Client: Which surface of the target does this nanobody cover? The target is a cupin from the Terrabacteria group.

Target sequence: MYVIGWISQVSTGRCSMGPPVADRPFVITPKAAPTEDYSEDGTGAVVKHDLIARQVAPPNFAMRLFDIAPGEHTPYHQHPWEHEVFIVEGSGELRTIDTPQPFSTGEAVYVPPNTMHQFRNTGRNRLKFICVIPNSGDC

Starting nanobody: DVQLQASGGGSVQAGGSLRLSCVASQNISGMYYIGWYRQVPGSQRERVALIPDDEPKYAGSVEGRFTISRDNAKNSIYLQMNNLKPEDSAVYYCRAMGDHAYWGQGTQVTVSS

The two are predicted to dock like this:
Amino acid sequence: MYVIGWISQVSTGRCSMGPPVADRPFVITPKAAPTEDYSEDGTGAVVKHDLIARQVAPPNFAMRLFDIAPGEHTPYHQHPWEHEVFIVEGSGELRTIDTPQPFSTGEAVYVPPNTMHQFRNTGRNRLKFICVIPNSGDC
Amino acid sequence: DVQLQASGGGSVQAGGSLRLSCVASQNISGMYYIGWYRQVPGSQRERVALIPDDEPKYAGSVEGRFTISRDNAKNSIYLQMNNLKPEDSAVYYCRAMGDHAYWGQGTQVTVSS
């Protein structure tokens, strides 16, 4: 369910405009949020839930939940924005150009802008983490 | 948003060839999982071929028969499909993934025995 408010005639010259900004507080579950398949195989083994993201049009940040099957991973890539991550469930490794760094439930992960990175589920259970990015990364 | 337009599907006899094309509305260099997927109704979508910046990857069932290529000047990716088999019949989709997943609408390939 989307919470929708309308803003008349705003043009920013930035990336694609989402739906109108919500003007009241709400609670959403991952099941109710839009999803995208981030798996390399296109099988749905890696799912991004857009909890508070472009469909809400928040003013500063997008919050996403990643849900990654055992042995699966996010793309190995870089971009001009950072990631601020909190591991909700499971364990894995942050792959960079350096030695991979393990992480587990309750830990935070920071990825600076323009840094090659990949989150890998090296465990036997699902890996779930919240990932926050600036709106410029959710275009 | 990025728009992907897939074309080149059709009907062909087994052993024949087809060439699929996918044109992007803007530069997709630096995006990932760039390539082709296929789906038969009632089945899960299958990765067919990917072309990252380095070496192409293929599904085992098509290796040696299909060739993926790209033309960055035309924002295009291609799938040359040779020695087609009835098992290759499916809707073929192109994909590019940046901040979001972008999919073409699909093009039907039908291979008759």
């Amino acid at each position: 369910m989307y919470v929708i408010g309308w803003i008349s005639q705003v043009s920013t010259g930035r990336c694609s405009m989402g739906p109108p900004v919500a003007d009241r507080p709400f609670v959403i579950t991952p099941k109710a949020a839009p999803t995208e398949d981030y798996s390399e195989d296109g099988t749905g083994a890696v799912v991004k839930h857009d909890l508070i993201a472009r469909q809400v049009a928040p003013p500063n940040f997008a919050m996403r939940l990643f849900d990654i099957a055992p042995g699966e991973h996010t793309p190995y890539h870089q971009h001009p924005w950072e990631h601020e991550v909190f591991i909700v469930e499971g364990s894995g490794e942050l792959r960079t150009i350096d030695t991979p760094q393990p992480f587990s439930t309750g830990e935070a992960v920071y990825v600076p802008p323009n840094t090659m990175h990949q989150f890998r589920n090296t465990g036997r259970n699902r890996l779930k983490f919240i990932c926050v990015i600036p709106n410029s990364g959710d275009c | 948003d990025v728009q992907l337009q897939a074309s080149g599907g059709g009907s062909v006899q087994a052993g024949g060839s087809l060439r699929l094309s996918c044109v992007a509305s803007q530069n997709i260099s630096g995006m990932y999982y760039i390539g082709w997927y296929r789906q038969v109704p009632g089945s899960q979508r299958e990765r067919v071929a990917l072309i990252p910046d380095d070496e192409p990857k293929y599904a085992g069932s098509v290796e040696g028969r299909f060739t993926i290529s790209r033309d960055n000047a035309k924002n295009s990716i291609y799938l040359q499909m040779n020695n087609l088999k009835p098992e290759d019949s499916a809707v073929y989709y192109c994909r590019a993934m940046g901040d979001h997943a972008y999919w073409g609408q699909g093009t039907q390939v039908t291979v008759s025995s």

Consultant: It covers a mostly acidic strand and loop, target E36 to T43, along with R54, the patch around P75 and W81, and the tail at D138 and C139. Numbering runs sequentially along each chain, without an antibody scheme. All structures here are predicted, and every outcome is computed from the modelled interface rather than measured.

Client: Taking the start as the incumbent, the best design so far, what do Y33→S and I34→V do in CDR1?

Consultant: Binder Y33 rests against target S39, E40 and P75, while I34 has no stable contact. The mutant is predicted to impair binding. Neither new residue holds the target, and the pose shifts: binder D99 gains salt bridges to target K48 and R64, but framework contacts with target G42 and T43 disappear. Serine may be too small to support the loop.

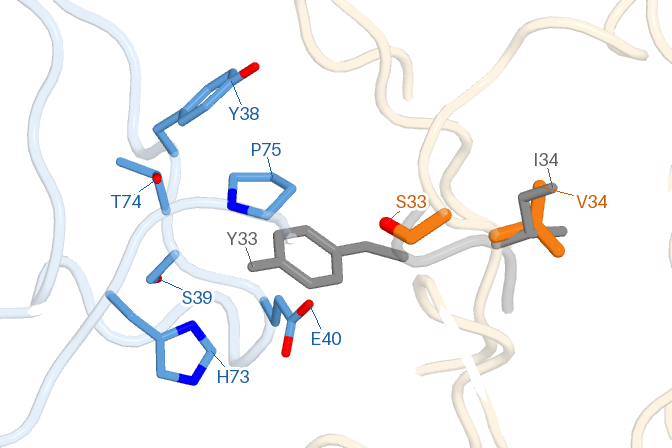
Y33→S and I34→V near target S39, E40 and P75, with old side chains gray, new ones orange and target residues blue. These views use one predicted model apiece and draw its polar contacts as dashes; the text counts only contacts that most of the models share.

Client: What about Y33→F with A101→F?

Consultant: Binder Y33 lies on the target's E40 loop, and A101 in CDR3 grazes target E36 and D37. Predicted binding is greatly impaired, and no reliable pose emerges. A ring at 101 might crowd the strand, but the edits cannot be separated.

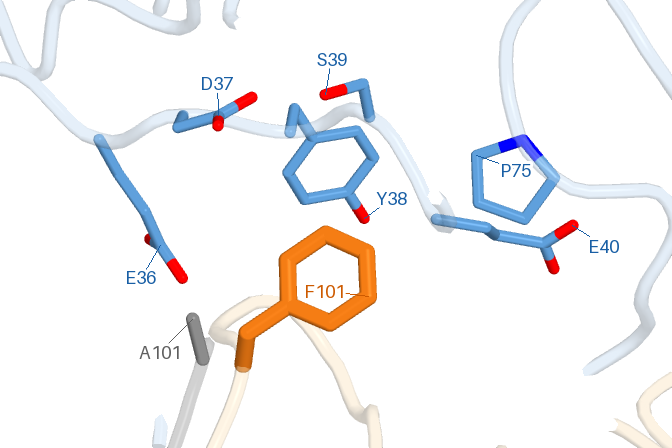
A101→F near target E36, D37 and Y38.

Client: And Y33→R with H100→Y?

Consultant: Besides the ring on target E40, this replaces CDR3's H100, which hydrogen-bonds to target E36, R54, D138 and the C139 backbone. The pair is predicted to impair binding severely. Its placement is uncertain, so contacts cannot explain the loss.

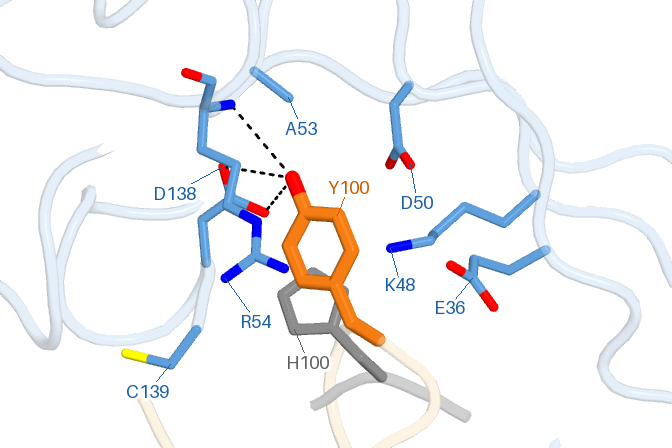
H100→Y near target E36, R54 and D138.

Client: How do G98→V and A101→V fare in CDR3?

Consultant: Binder G98 only brushes target Y38, as A101 does E36 and D37. Together the valines are expected to impair binding. Binder V101 gains packing and a backbone hydrogen bond with target E36, but V98 adds nothing, and framework contacts with target G42 and T43 go. Perhaps position 98 needs glycine's backbone freedom.

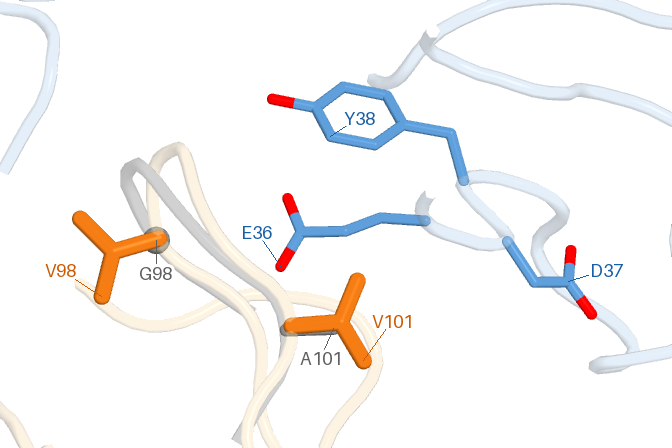
A101→V and G98→V beside target E36, D37 and Y38.

Client: Suppose Y33→R comes with D99→N?

Consultant: Binder Y33 touches target S39, E40 and P75; D99 in CDR3 leans on target W81 and bonds through its backbone to Y38. Modelled binding is heavily impaired. In a shifted pose, R33 bonds to the target Y38 backbone and N99 reaches target K48, R64 and D138. However, binder Y37 loses its hold on target E40 to G42, which may outweigh those gains.

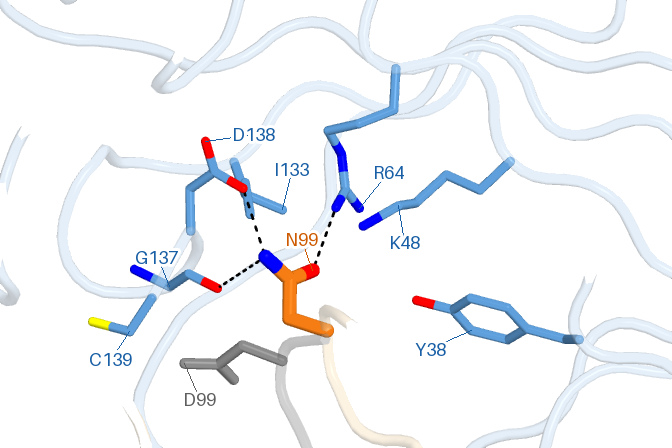
D99→N among target Y38, K48, R64 and D138.

Client: What happens with K57→T and R95→G?

Consultant: Binder K57 in CDR2 forms a salt bridge with target E40, and binder R95 in CDR3 hydrogen-bonds to the target backbone at D37 and S39. The edits are predicted to impair binding sharply, leaving no dependable pose. Removing positive charges that face an acidic loop is a plausible cause.

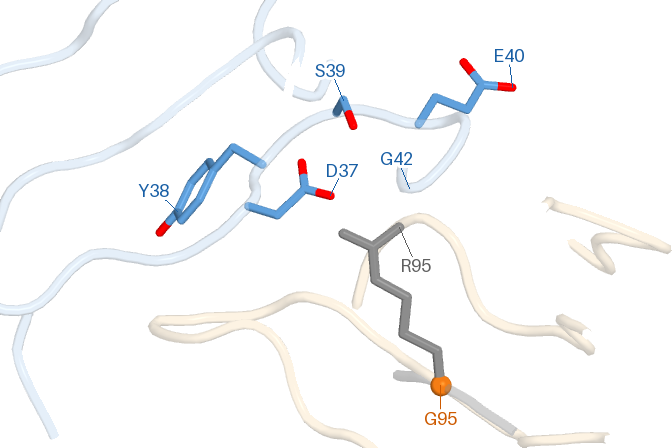
R95→G, overlaid on the incumbent's pose, near target D37, S39 and E40.

Client: And R95→H, A101→K and Y102→D together?

Consultant: Binder R95 holds the target backbone, while A101 and Y102 lightly touch the target's acidic strand and C139, respectively. The prediction is strongly impaired binding, with no trustworthy placement. Histidine may be too short to replace arginine's bonds, though the other edits could contribute.

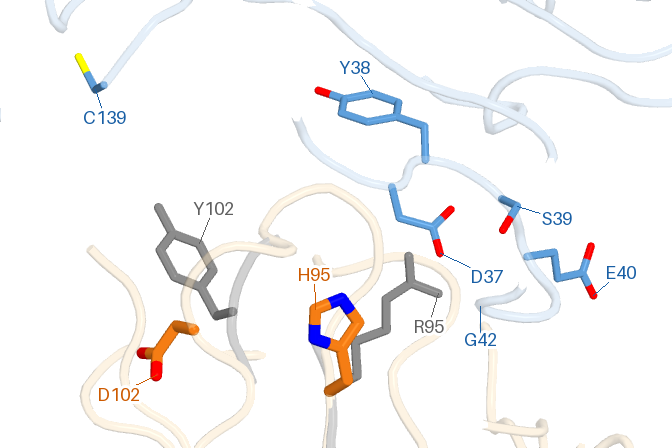
R95→H and Y102→D, overlaid on the incumbent's pose, near target D37, S39 and C139.

Client: What if R95→H is paired with L50→D?

Consultant: Binder L50 in CDR2 sits against target E40, beside the backbone that binder R95 grips. This mutant is predicted to impair binding greatly. The nanobody adopts a different pose, with its H95 bonding to target Y76 and its D50 skimming target M116. The added acid and lost arginine probably disfavor the acidic loop.

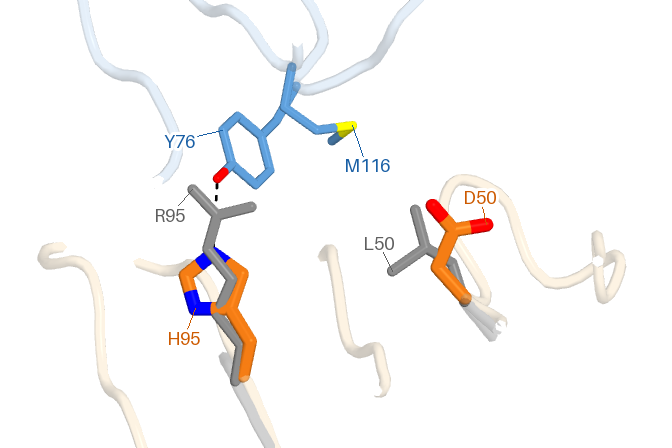
R95→H and L50→D near target Y76 and M116, with the old binder overlaid on the new pose.

Client: How about Y32→F, M97→E and G98→I?

Consultant: Binder Y32 in CDR1 lies against target P75 and H77; M97 rests on target Y38, which G98 brushes. Computed binding is badly impaired, and the pose is unresolved. Glutamate may suit this acidic neighborhood poorly, and isoleucine may strain CDR3.

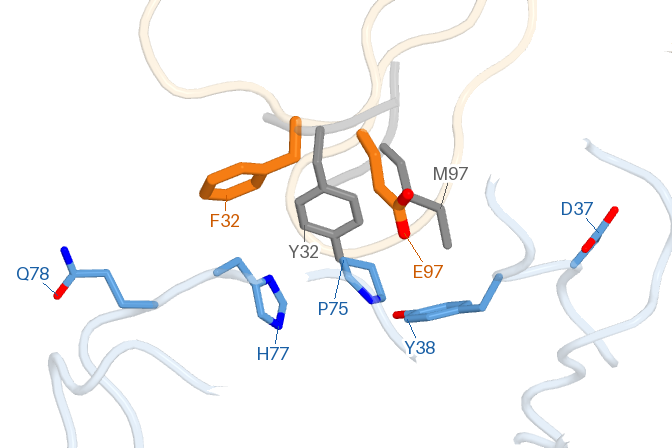
Y32→F and M97→E, overlaid on the incumbent's pose, near target Y38, P75 and H77.

Client: What comes of K57→Y, H100→R and A101→Y?

Consultant: Binder K57 pairs with target E40, H100 links target E36, R54 and D138, and A101 grazes the target strand. These edits are expected to impair binding severely. No credible pose results, though losing the salt bridge and putting arginine near target R54 could both hurt.

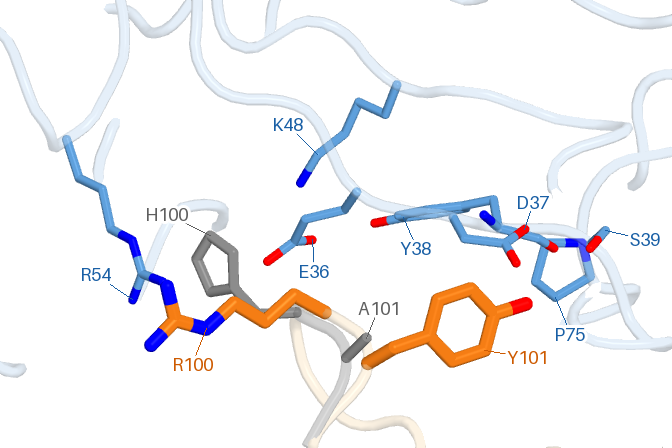
H100→R and A101→Y, overlaid on the incumbent's pose, near target E36, D37 and R54.

Client: And Y33→K with H100→K?

Consultant: Binder Y33 covers target E40 and P75, and H100 bonds to both acidic and basic target residues. Predicted binding is greatly impaired, without a reliable pose. Positive charge alone seems a poor substitute for these rings.

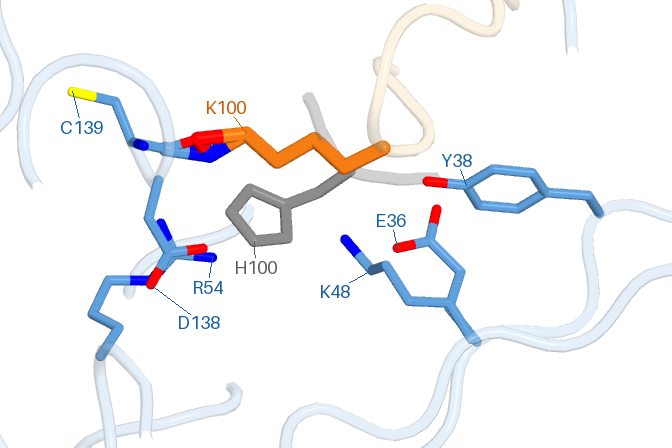
H100→K near target E36, R54 and D138.

Client: What do D53→V and D99→P do?

Consultant: Binder D53 in CDR2 has no lasting contact, while D99 touches target W81 and bonds to Y38. The mutant is predicted to improve binding and becomes the incumbent. V53 grazes target Y76, H77 and M116. P99 makes backbone bonds to target Y38 and K48 and nestles against D138 and C139, while binder G98 now bonds to target Y38. Some contacts with target S39, G42 and T43 lapse. Proline may steady CDR3, and shedding acids may ease repulsion, but neither edit is isolated.

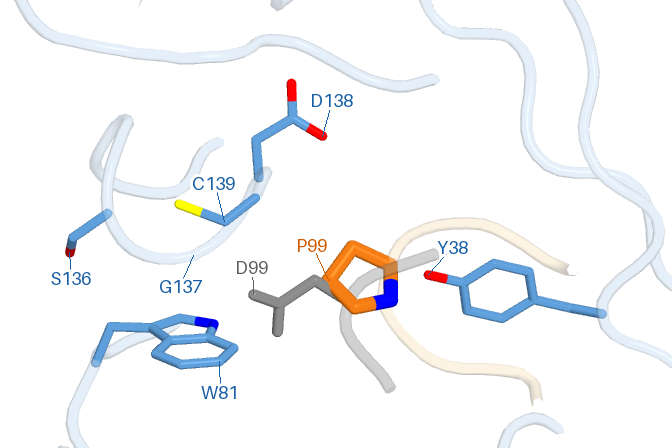
D99→P near target Y38, W81, D138 and C139.

Client: On that background, what about N27→D, Y32→A and G98→K?

Consultant: Binder N27 in CDR1 makes no stable contact, Y32 touches target Y38, P75 and H77, and G98 bonds to target Y38. Modelled binding is sharply impaired. D27 stays unengaged, A32 keeps only target P75, and K98 trades the Y38 bond for contact with target W81. Binder P99 also loses its bond to target K48. Lost aromatic packing and a disturbed CDR3 backbone are likely reasons.

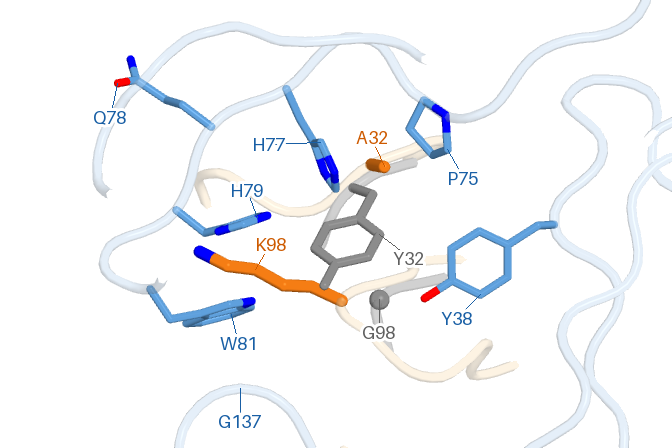
Y32→A and G98→K near target Y38, P75, H77 and W81.

Client: And Y33→L, D54→E and A101→V?

Consultant: Binder Y33 now hydrogen-bonds to target E40 and touches P75, D54 in CDR2 skims target Y76, and A101's backbone bonds to target E36. The combination is predicted to improve binding, so all three carry forward. L33 still rests on target E40. Binder E54 lies against target Y76 and forms a salt bridge with the target's R95, presumably thanks to its extra length. V101 adds packing against target E36 and Y38, although binder Y32 leaves Y38. The credit cannot be divided.

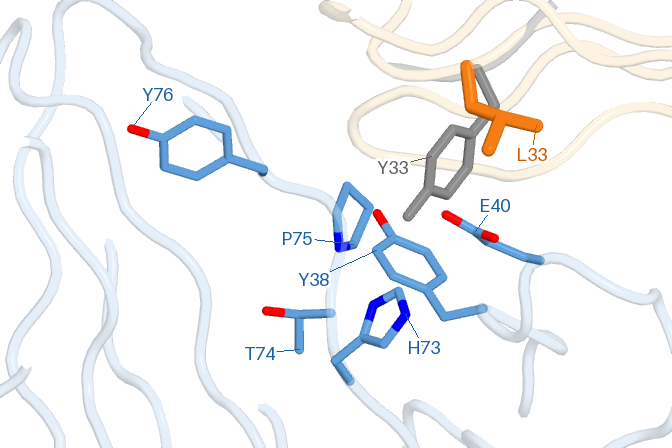
Y33→L near target Y38, E40 and P75.

Client: What about P52→N and P56→T in CDR2?

Consultant: Neither proline has a steady partner on the target. Predicted binding improves, making this the incumbent. N52 hydrogen-bonds to target E40, while T56 stays uninvolved. Binder R47 loses its salt bridge to E40, and some packing on target P75 and H77 goes. The new amide bond may compensate, or removing prolines may let CDR2 settle.

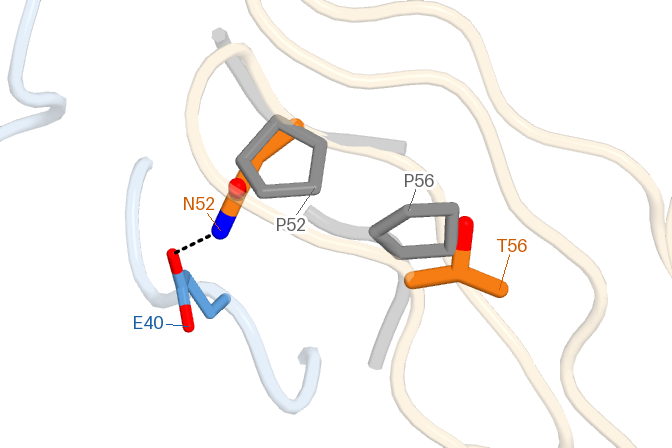
P52→N and P56→T with target E40.

Client: How does reverting with P99→D and V101→A compare?

Consultant: Binder P99 bonds to target Y38 and K48 and touches W81; V101 sits against target E36 and Y38. The reversal is expected to impair binding. D99 forms salt bridges with target K48 and R64 but lies near the like-charged D138. A101 keeps only its backbone bond, and binder K57 loses target E40. Repulsion and lost packing may outweigh the new bridges.

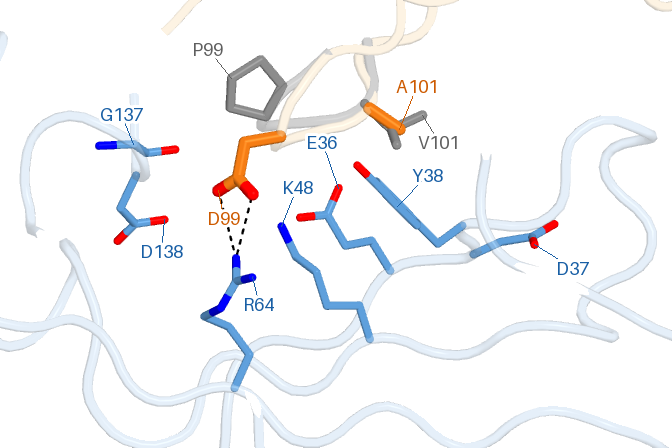
P99→D and V101→A near target E36, K48, R64 and D138.

Client: And Y32→W with V53→I?

Consultant: Binder Y32 rests on target P75 and H77, and V53 just reaches target Y76 and M116. Predicted binding is essentially unchanged, so the incumbent stays. W32 extends to target Y38 and W81, and I53 sits more firmly on Y76 and M116. The contacts do not explain why this brings no gain.

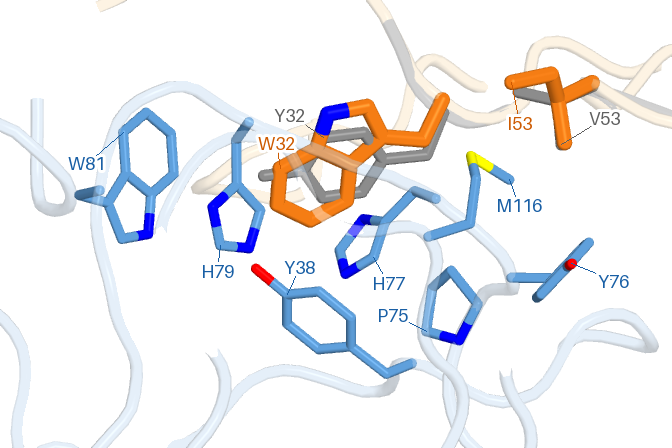
Y32→W and V53→I near target P75, Y76, H77, W81 and M116.

Client: What about P99→Y with H100→Y?

Consultant: Binder P99 bonds to target Y38 and K48, and H100 to target E36, Y38, R54 and D138. The tyrosines are predicted to impair binding. Y99 keeps the backbone bonds but exchanges target W81 for G137 and C139. Y100 still bonds to target R54 and D138, but no longer to E36 or Y38. That loss, or the loss of proline's rigidity, may be responsible.

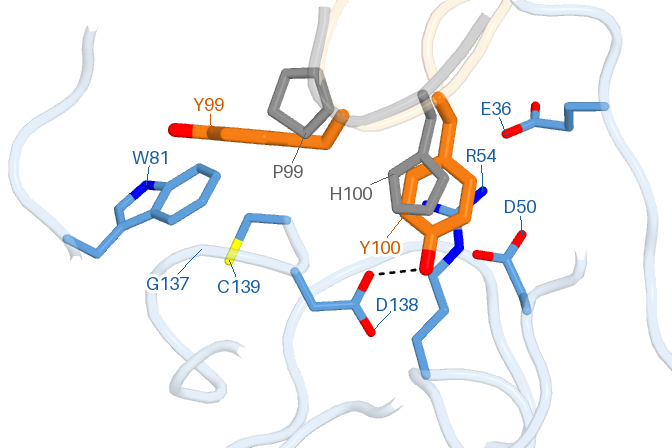
H100→Y and P99→Y near target E36, R54, W81 and D138.

Client: Which design is best overall?

Consultant: The one carrying Y33→L, P52→N, D53→V, D54→E, P56→T, D99→P and A101→V. This set is predicted to improve binding greatly over the start, with a confidently modelled interface.

Final sequence: DVQLQASGGGSVQAGGSLRLSCVASQNISGMYLIGWYRQVPGSQRERVALINVEETKYAGSVEGRFTISRDNAKNSIYLQMNNLKPEDSAVYYCRAMGPHVYWGQGTQVTVSS

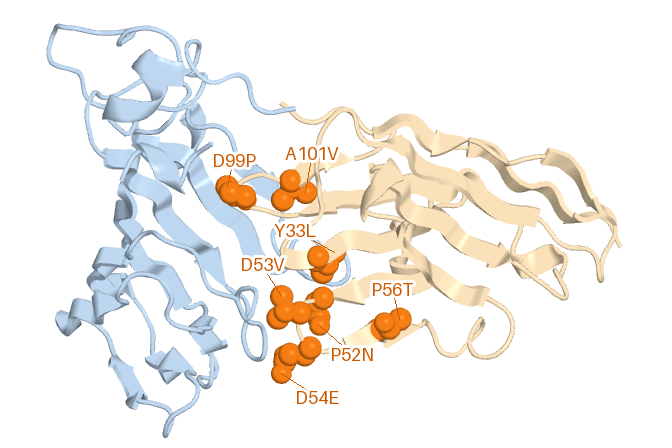
The final complex, with the target pale blue, the binder pale orange and side chains that differ from the start as orange spheres.

Client: So what does this target want from a binder?

Consultant: The predictions favor surrounding target D37 to D41 with positive charges and hydrogen-bond donors, namely binder R47, K57, R95, Y37 and N52, with L33 and L50 against target E40. In CDR3 they favor methionine at 97 against target Y38, glycine and proline at 98 and 99 for backbone bonding, histidine at 100 among target E36, R54 and D138, and a compact valine at 101. At the edges they favor an aromatic at binder 32 against target P75 and H77, and acids facing target arginines: binder D1 with R54, and binder E54 with R95.

Because the edits come in groups, these preferences are inferences. The predictions argue against replacing binder R95, G98 or H100, placing acids at binder 50, 97 or 99, or putting large side chains at 101.